Refining a minibinder against a DUF5655 domain-containing protein

The starting design is a 78-residue minibinder that lays its strands and loops against the target, a DUF5655 domain-containing protein from an unclassified Nocardioides.

Target sequence: MSGAPAAPRTAEELFRADPAGLAAYRIVHEALVGWGGCEERVGRSQLGFRRARGFAWLWNPRQYLRHATADVVLTFALDHEVASPRIKQAVRTSPLHVVHHVELADPAVDLDPELLGWLHEAYDRA

Starting design: MEEFSVAAKEPVEYDGKQGYEAEVYNDDGEIVLIIYLYKDESTGELKIEEVKPFEDLSEDDIKKIVEELKKKIREEYE

Here is the predicted structure of the unmutated complex.
Amino acid sequence: MSGAPAAPRTAEELFRADPAGLAAYRIVHEALVGWGGCEERVGRSQLGFRRARGFAWLWNPRQYLRHATADVVLTFALDHEVASPRIKQAVRTSPLHVVHHVELADPAVDLDPELLGWLHEAYDRA
Amino acid sequence: MEEFSVAAKEPVEYDGKQGYEAEVYNDDGEIVLIIYLYKDESTGELKIEEVKPFEDLSEDDIKKIVEELKKKIREEYE
Repeated sequence: MSGAPAAPRTAEELFRADPAGLAAYRIVHEALVGWGGCEERVGRSQLGFRRARGFAWLWNPRQYLRHATADVVLTFALDHEVASPRIKQAVRTSPLHVVHHVELADPAVDLDPELLGWLHEAYDRA
Repeated sequence: MEEFSVAAKEPVEYDGKQGYEAEVYNDDGEIVLIIYLYKDESTGELKIEEVKPFEDLSEDDIKKIVEELKKKIREEYE
């Protein structure tokens, strides 16, 4: 038997101690399935969603950011920067690839039609 | 041949230091690393305070990322 702890294999394992993260995952997962599905990549510390390339991620910022205000972040990639006070940070990683992140203080409220619309656009581009 | 994109957040003061929080992304747009830096008042140089990986990165990759990050911080905020 291995002496090393196992990495999470599912989104539920990744967010086991993060109720907000799990709530966000369930909402995002339902939306993505409705749009046609995608690959989930469960990392050590984040969940990635992928089609031809990665387009969205969920992660808990408390372990990483000293000034985090939420227990889960949705990150998504578009070919342009969205101008909205909801976007905590946008990072251009290549000419047509801008990564946005939104802290989700209350996923059931914050994952509204506007935010899901941006995620849908990211999904369609992937 | 991994390529990384680096974004630094605007400078903040904490614990009496001018500090920076930087996010590092791979080509897919996946965040791989958070880096905290501060400006050493005695030398004027940017120094690493903390490196928080989302995944294992080689020392060579981290070194290249840090040098690119220092360049970006000097260009954007200093």

The binder's Tyr25 rests on target Val91, Thr93 and Val99, while its Ile31, Ile34 and Phe54 cover a hydrophobic patch formed by target Trp59, Tyr64 and Leu65. Binder Asp28 forms a salt bridge with target Arg50, and binder Tyr14, Tyr36, Glu49 and Glu50 gather around target Arg66. All structures and binding outcomes here are computed predictions, not measurements. Each step mutates the parent sequence, meaning the best binder so far, and is compared with it.

1. Mutating serine 5 to threonine leaves predicted affinity about the same. This loop residue still touches target Thr93 but no longer hydrogen bonds to its backbone, suggesting that the bond matters little. Serine stays.

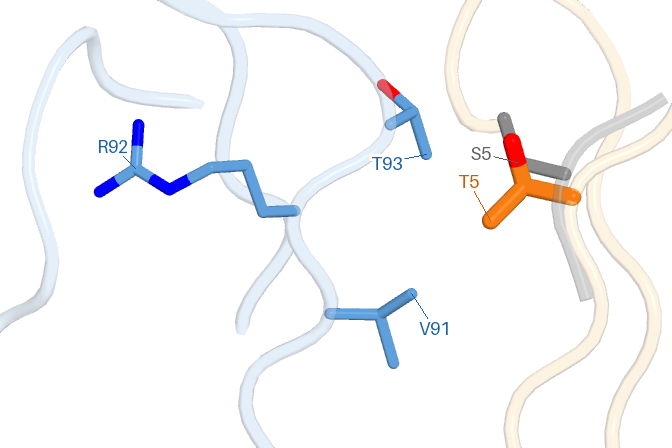
Serine 5 to threonine near target Val91, Arg92 and Thr93, with the old side chain gray, the new one orange and target residues blue. The close-ups each come from a single predicted structure, whose polar contacts are dashed; only those that persist from model to model count as bonds in the text.

2. Aspartate 28 to alanine, with isoleucine 34 to leucine, is expected to hurt. Alanine removes the loop's salt bridge to target Arg50, and leucine, on the third strand, keeps target Leu65 but loses Tyr64. Either loss could be responsible, and neither mutation is kept.

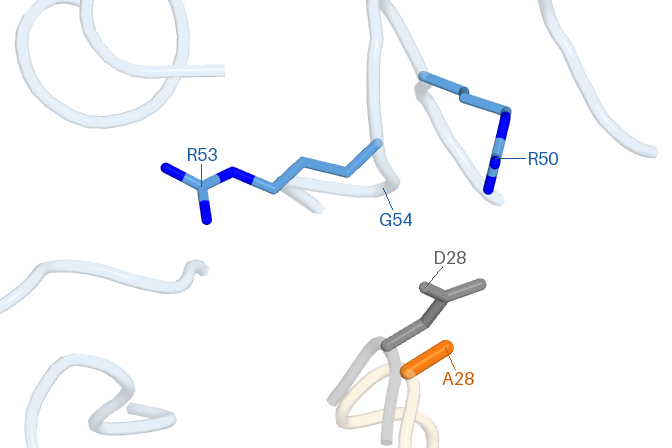
Aspartate 28 to alanine beside target Arg50, Arg53 and Gly54.

3. With phenylalanine 54 to methionine, predicted affinity rises. This loop position still lies against target Trp59 and Tyr64, and now also touches Gln46 and hydrogen bonds through its backbone to Ser45. A flexible side chain may let the loop settle better, though binder Tyr25 also gains a hydrogen bond to target His101. Met54 enters the parent sequence.

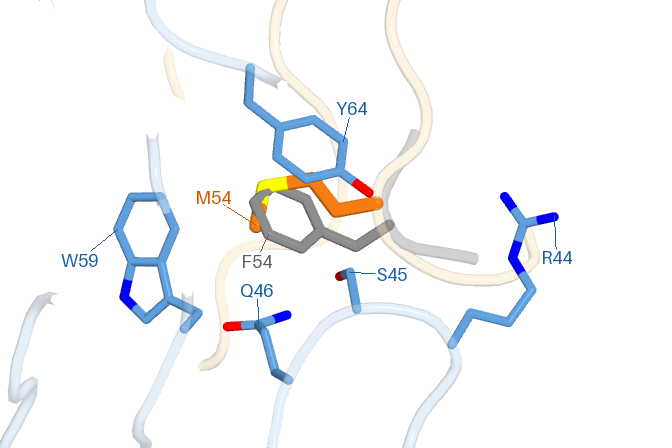
Phenylalanine 54 to methionine among target Ser45, Gln46, Trp59 and Tyr64.

4. Tyrosine 36 to leucine, methionine 54 to leucine and tyrosine 77 to phenylalanine together have a negative predicted effect. On the third strand, Leu36 cannot make tyrosine's hydrogen bonds to the target backbone at Tyr64 and Arg66. Binder Leu54 keeps most of methionine's contacts, and helix position 77 has no lasting contact either way. Suspicion falls on position 36, and all three are dropped.

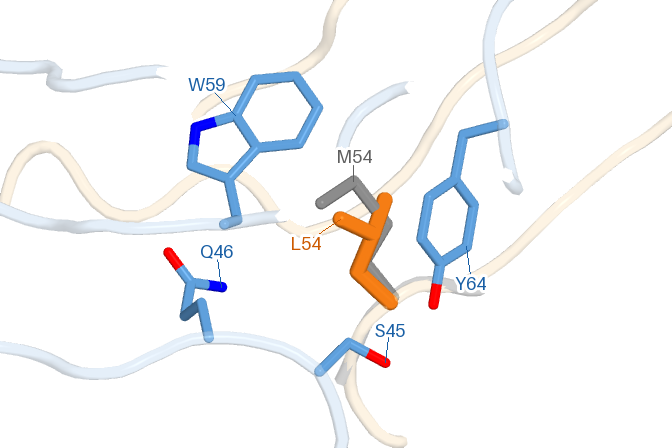
Methionine 54 to leucine among target Ser45, Gln46, Trp59 and Tyr64.

5. When tyrosine 36 to leucine is made alone, predicted affinity falls. Leucine still touches target Arg66, but the bonds to the target backbone disappear, so hydrophobic contact seems a poor substitute for a ring that presents a hydroxyl. This mutation could account for the previous result. Tyr36 stays.

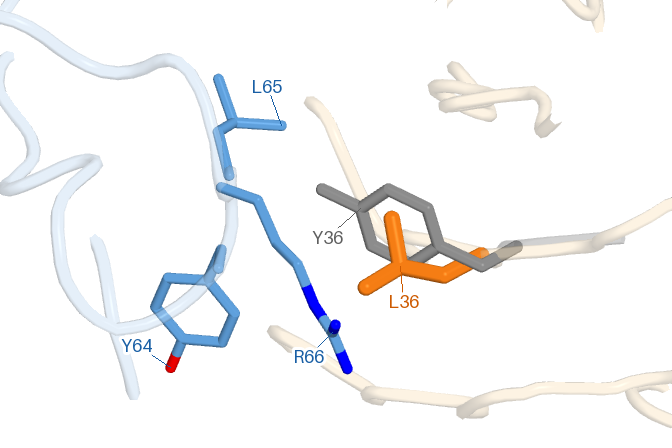
Tyrosine 36 to leucine beside target Tyr64, Leu65 and Arg66.

6. Valine 12 to phenylalanine, glycine 29 to proline and isoleucine 31 to leucine make the design more likely to bind, by the model. Where glycine only grazes the surface, proline nestles against target Trp57, Ala77, His97 and Val99, and may also stiffen the loop. Binder Leu31 keeps target Gln46 and Trp59, while binder Phe12 just brushes target His67. Proline is a plausible contributor but is not tested alone. All three carry forward.

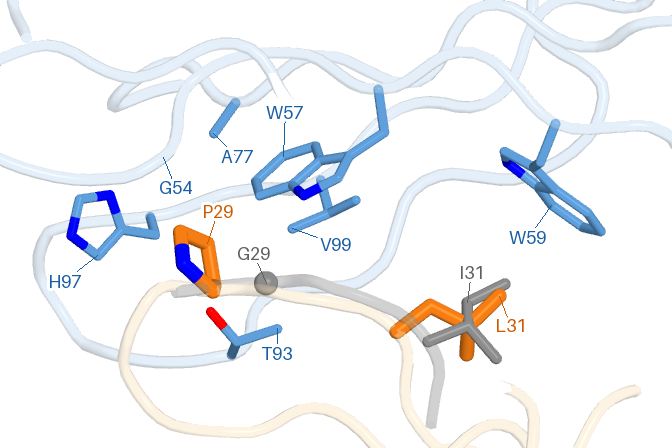
Glycine 29 to proline and isoleucine 31 to leucine, with target Trp57, Trp59, Ala77, His97 and Val99.

7. Glutamate 23 to lysine, with glutamate 49 to alanine, is expected to help. On the second strand, lysine still reaches target Gln89 and His101, but the hydrogen bond shifts from the histidine to the glutamine. Alanine gives up a salt bridge to target Arg66, and binder Asp15 forms one instead, perhaps compensating. Both mutations are kept, their separate effects unknown.

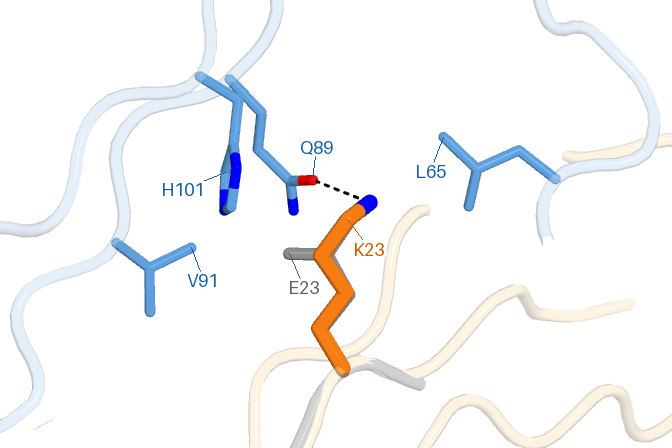
Glutamate 23 to lysine near target Gln89, Val91 and His101.

8. For tyrosine 14 to tryptophan and tyrosine 36 to serine, the predicted effect is negative. Tryptophan still leans on target Arg66, but the short serine loses all of Tyr36's steady contacts, and the salt bridge from binder Asp15 goes too. This fits step 5, although tryptophan may share the blame. The parent sequence stands.

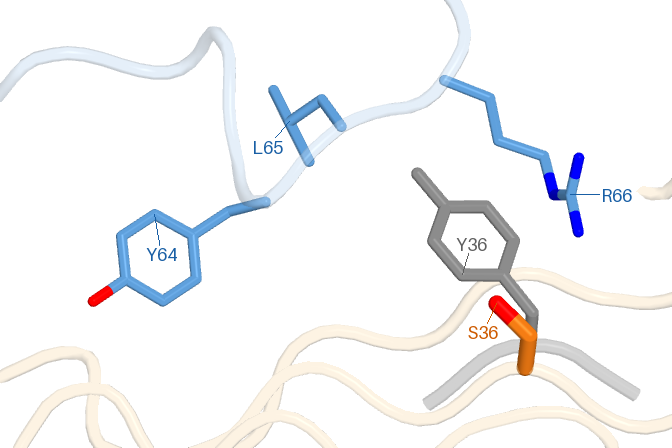
Tyrosine 36 to serine beside target Tyr64, Leu65 and Arg66.

9. After glutamate 30 to glycine and glutamate 55 to tyrosine, both in loops, predicted affinity falls. Glycine has little contact left with target Trp57. Glu55 hydrogen bonds to target Arg44, Ser45 and Gln46, whereas tyrosine retains only Gln46. Lost contacts or a looser loop could explain the fall, and both mutations are discarded.

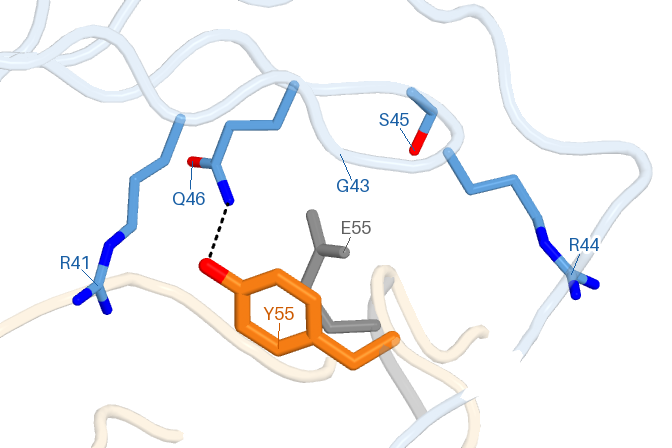
Glutamate 55 to tyrosine near target Gly43, Arg44, Ser45 and Gln46.

10. Alanine 8 to glycine and methionine 54 to leucine have a positive predicted effect. Leucine preserves the packing against target Gln46, Trp59 and Tyr64 and adds a hydrogen bond between its main chain and that of Ser45. On the first strand, Gly8 makes only faint contact, but nearby binder Glu10 gains a hydrogen bond to target Gln89. Either mutation may be responsible, and both join the parent sequence. Leucine's earlier appearance in step 4 shows why a mutation should not be judged from one combination.

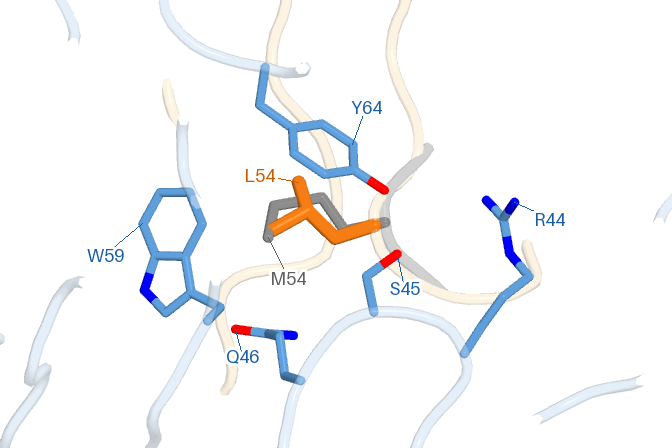
Methionine 54 to leucine with target Arg44, Ser45, Gln46, Trp59 and Tyr64.

11. Glutamate 50 to glutamine and lysine 52 to arginine, on the fourth strand, leave the design less likely to bind, by the model. Neutral glutamine loses the salt bridge to target Arg66, and arginine hydrogen bonds to the target backbone at Tyr64 instead of Gln63. The lost charge pair is a reasonable but unisolated explanation. Neither is kept.

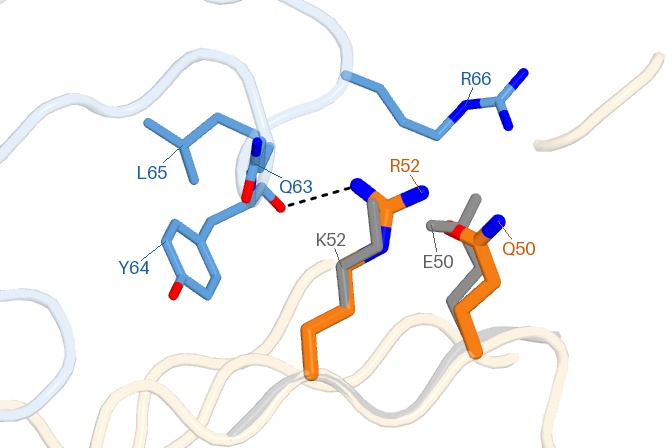
Lysine 52 to arginine and glutamate 50 to glutamine, with target Gln63, Tyr64 and Arg66.

12. Changing aspartate 15 to leucine and glutamate 21 to methionine is expected to hurt. Leucine removes a loop's salt bridge to target Arg66, while methionine, on the second strand, trades a hydrogen bond with target His67 for contact with Leu65. This target loop appears to prefer polar partners at one or both sites, and both acids remain.

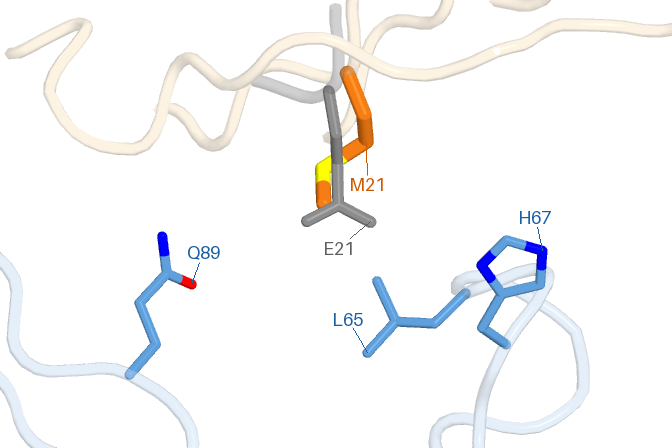
Glutamate 21 to methionine near target Leu65, His67 and Gln89.

13. With glutamate 21 to aspartate and aspartate 28 to tryptophan, predicted affinity falls sharply. Asp21 keeps the charge but seems too short to reach target His67. Tryptophan lies against target Arg50 and Arg53 yet cannot replace the salt bridge to Arg50. Both positions figure in earlier losses, so the cost cannot be assigned to one. The pair is dropped.

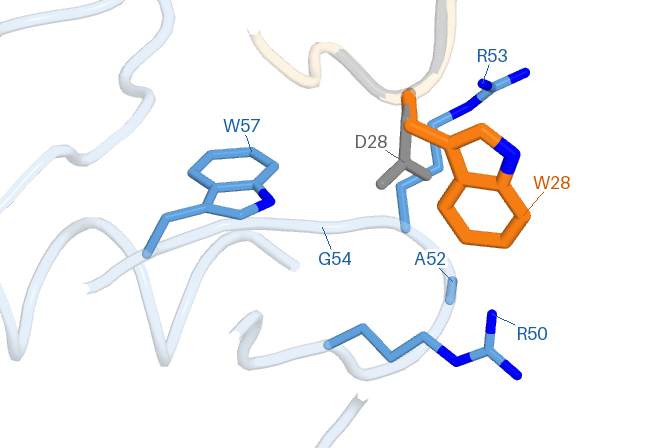
Aspartate 28 to tryptophan among target Arg50, Arg53, Gly54 and Trp57.

14. Leucine 54 to phenylalanine, with glutamate 55 to arginine, has a roughly neutral predicted effect. Phenylalanine keeps the packing but loses the hydrogen bonds to target Ser45, and arginine holds none of glutamate's contacts. The contacts do not explain why these losses are tolerated. The parent sequence is unchanged.

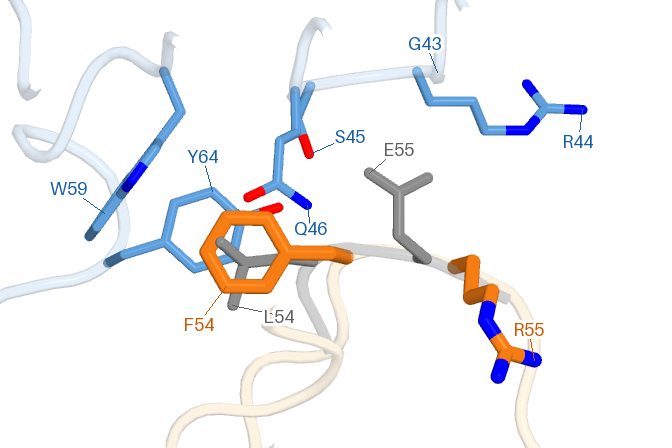
Leucine 54 to phenylalanine and glutamate 55 to arginine, with target Arg44, Ser45, Gln46, Trp59 and Tyr64.

15. Aspartate 27 to serine is expected to make little difference. This loop residue hydrogen bonds to target Arg53 through its own backbone, which serine does too, so the side chain probably contributes little. Asp27 is retained.

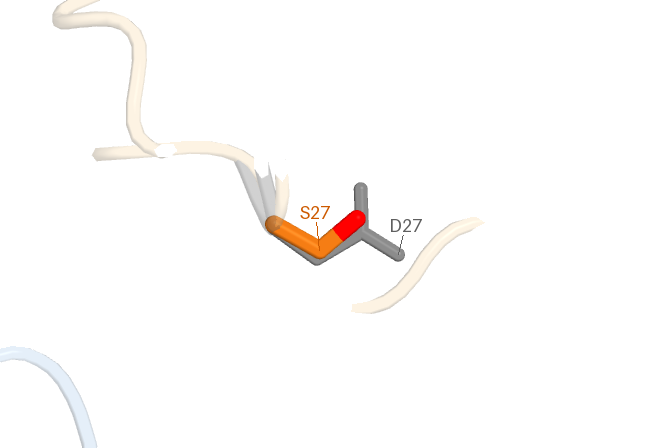
Aspartate 27 to serine, with no target residue near enough to be drawn.

16. Serine 5 to glycine, phenylalanine 12 to isoleucine and glutamate 55 to aspartate lower predicted affinity. Each smaller residue loses its hold: position 5 on target Thr93, position 12 on target Arg66 and His67, and position 55 on target Gly43, Arg44 and Gln46. Since step 14 tolerates losing Glu55's contacts, the other losses, or their sum, may matter more. None is kept.

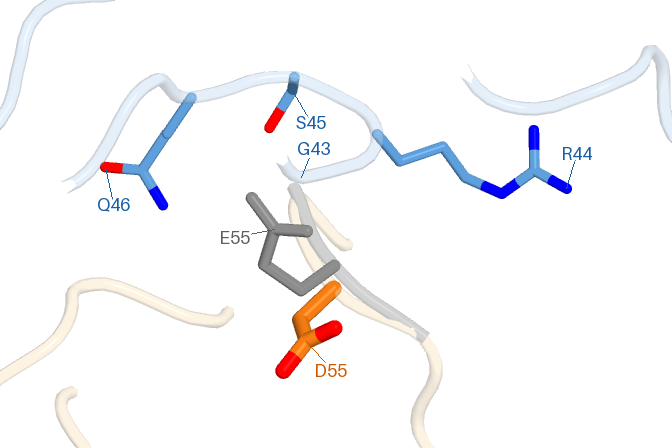
Glutamate 55 to aspartate near target Gly43, Arg44, Ser45 and Gln46.

The best design overall comes from step 10, and its predicted affinity is far above that of the start, with a confidently modelled interface. It carries alanine 8 to glycine, valine 12 to phenylalanine, glutamate 23 to lysine, glycine 29 to proline, isoleucine 31 to leucine, glutamate 49 to alanine and phenylalanine 54 to leucine.

Final design: MEEFSVAGKEPFEYDGKQGYEAKVYNDDPELVLIIYLYKDESTGELKIAEVKPLEDLSEDDIKKIVEELKKKIREEYE

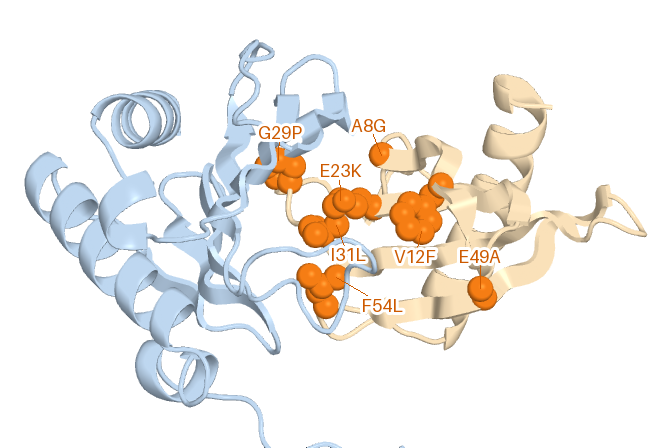
The whole final complex, with the target pale blue, the binder pale orange and side chains that differ from the start as orange spheres.

The predictions favor a binder that covers this target's hydrophobic surface closely. Binder Tyr25 lies over target Val91, Val99 and His101, binder Pro29 fits against target Trp57 and Ala77, and aliphatic side chains at binder positions 31, 34 and 54 cover target Trp59 and Tyr64. At position 54, methionine or leucine accompanies backbone bonding to target Ser45, although phenylalanine is tolerated alongside binder Arg55.

Around that core, the predictions favor polar partners with the right charge and reach: binder Tyr36 for the target backbone at Arg66, binder Asp15 and Glu50 for that arginine's charge, binder Glu21 for target His67, and binder Asp28 for target Arg50. Binder Phe12 and Tyr14 add aromatic packing on target Arg66, and binder Lys23 meets target Gln89.

The clearest thing to avoid is a smaller, nonaromatic replacement for binder Tyr36. Removing the acids at binder positions 15, 21, 28 and 50, shortening Glu21, or trimming several contacting side chains at once is also disfavored, though that evidence comes from combined mutations. Not every acid is needed, as the model tolerates losing those at binder positions 23, 27 and 49.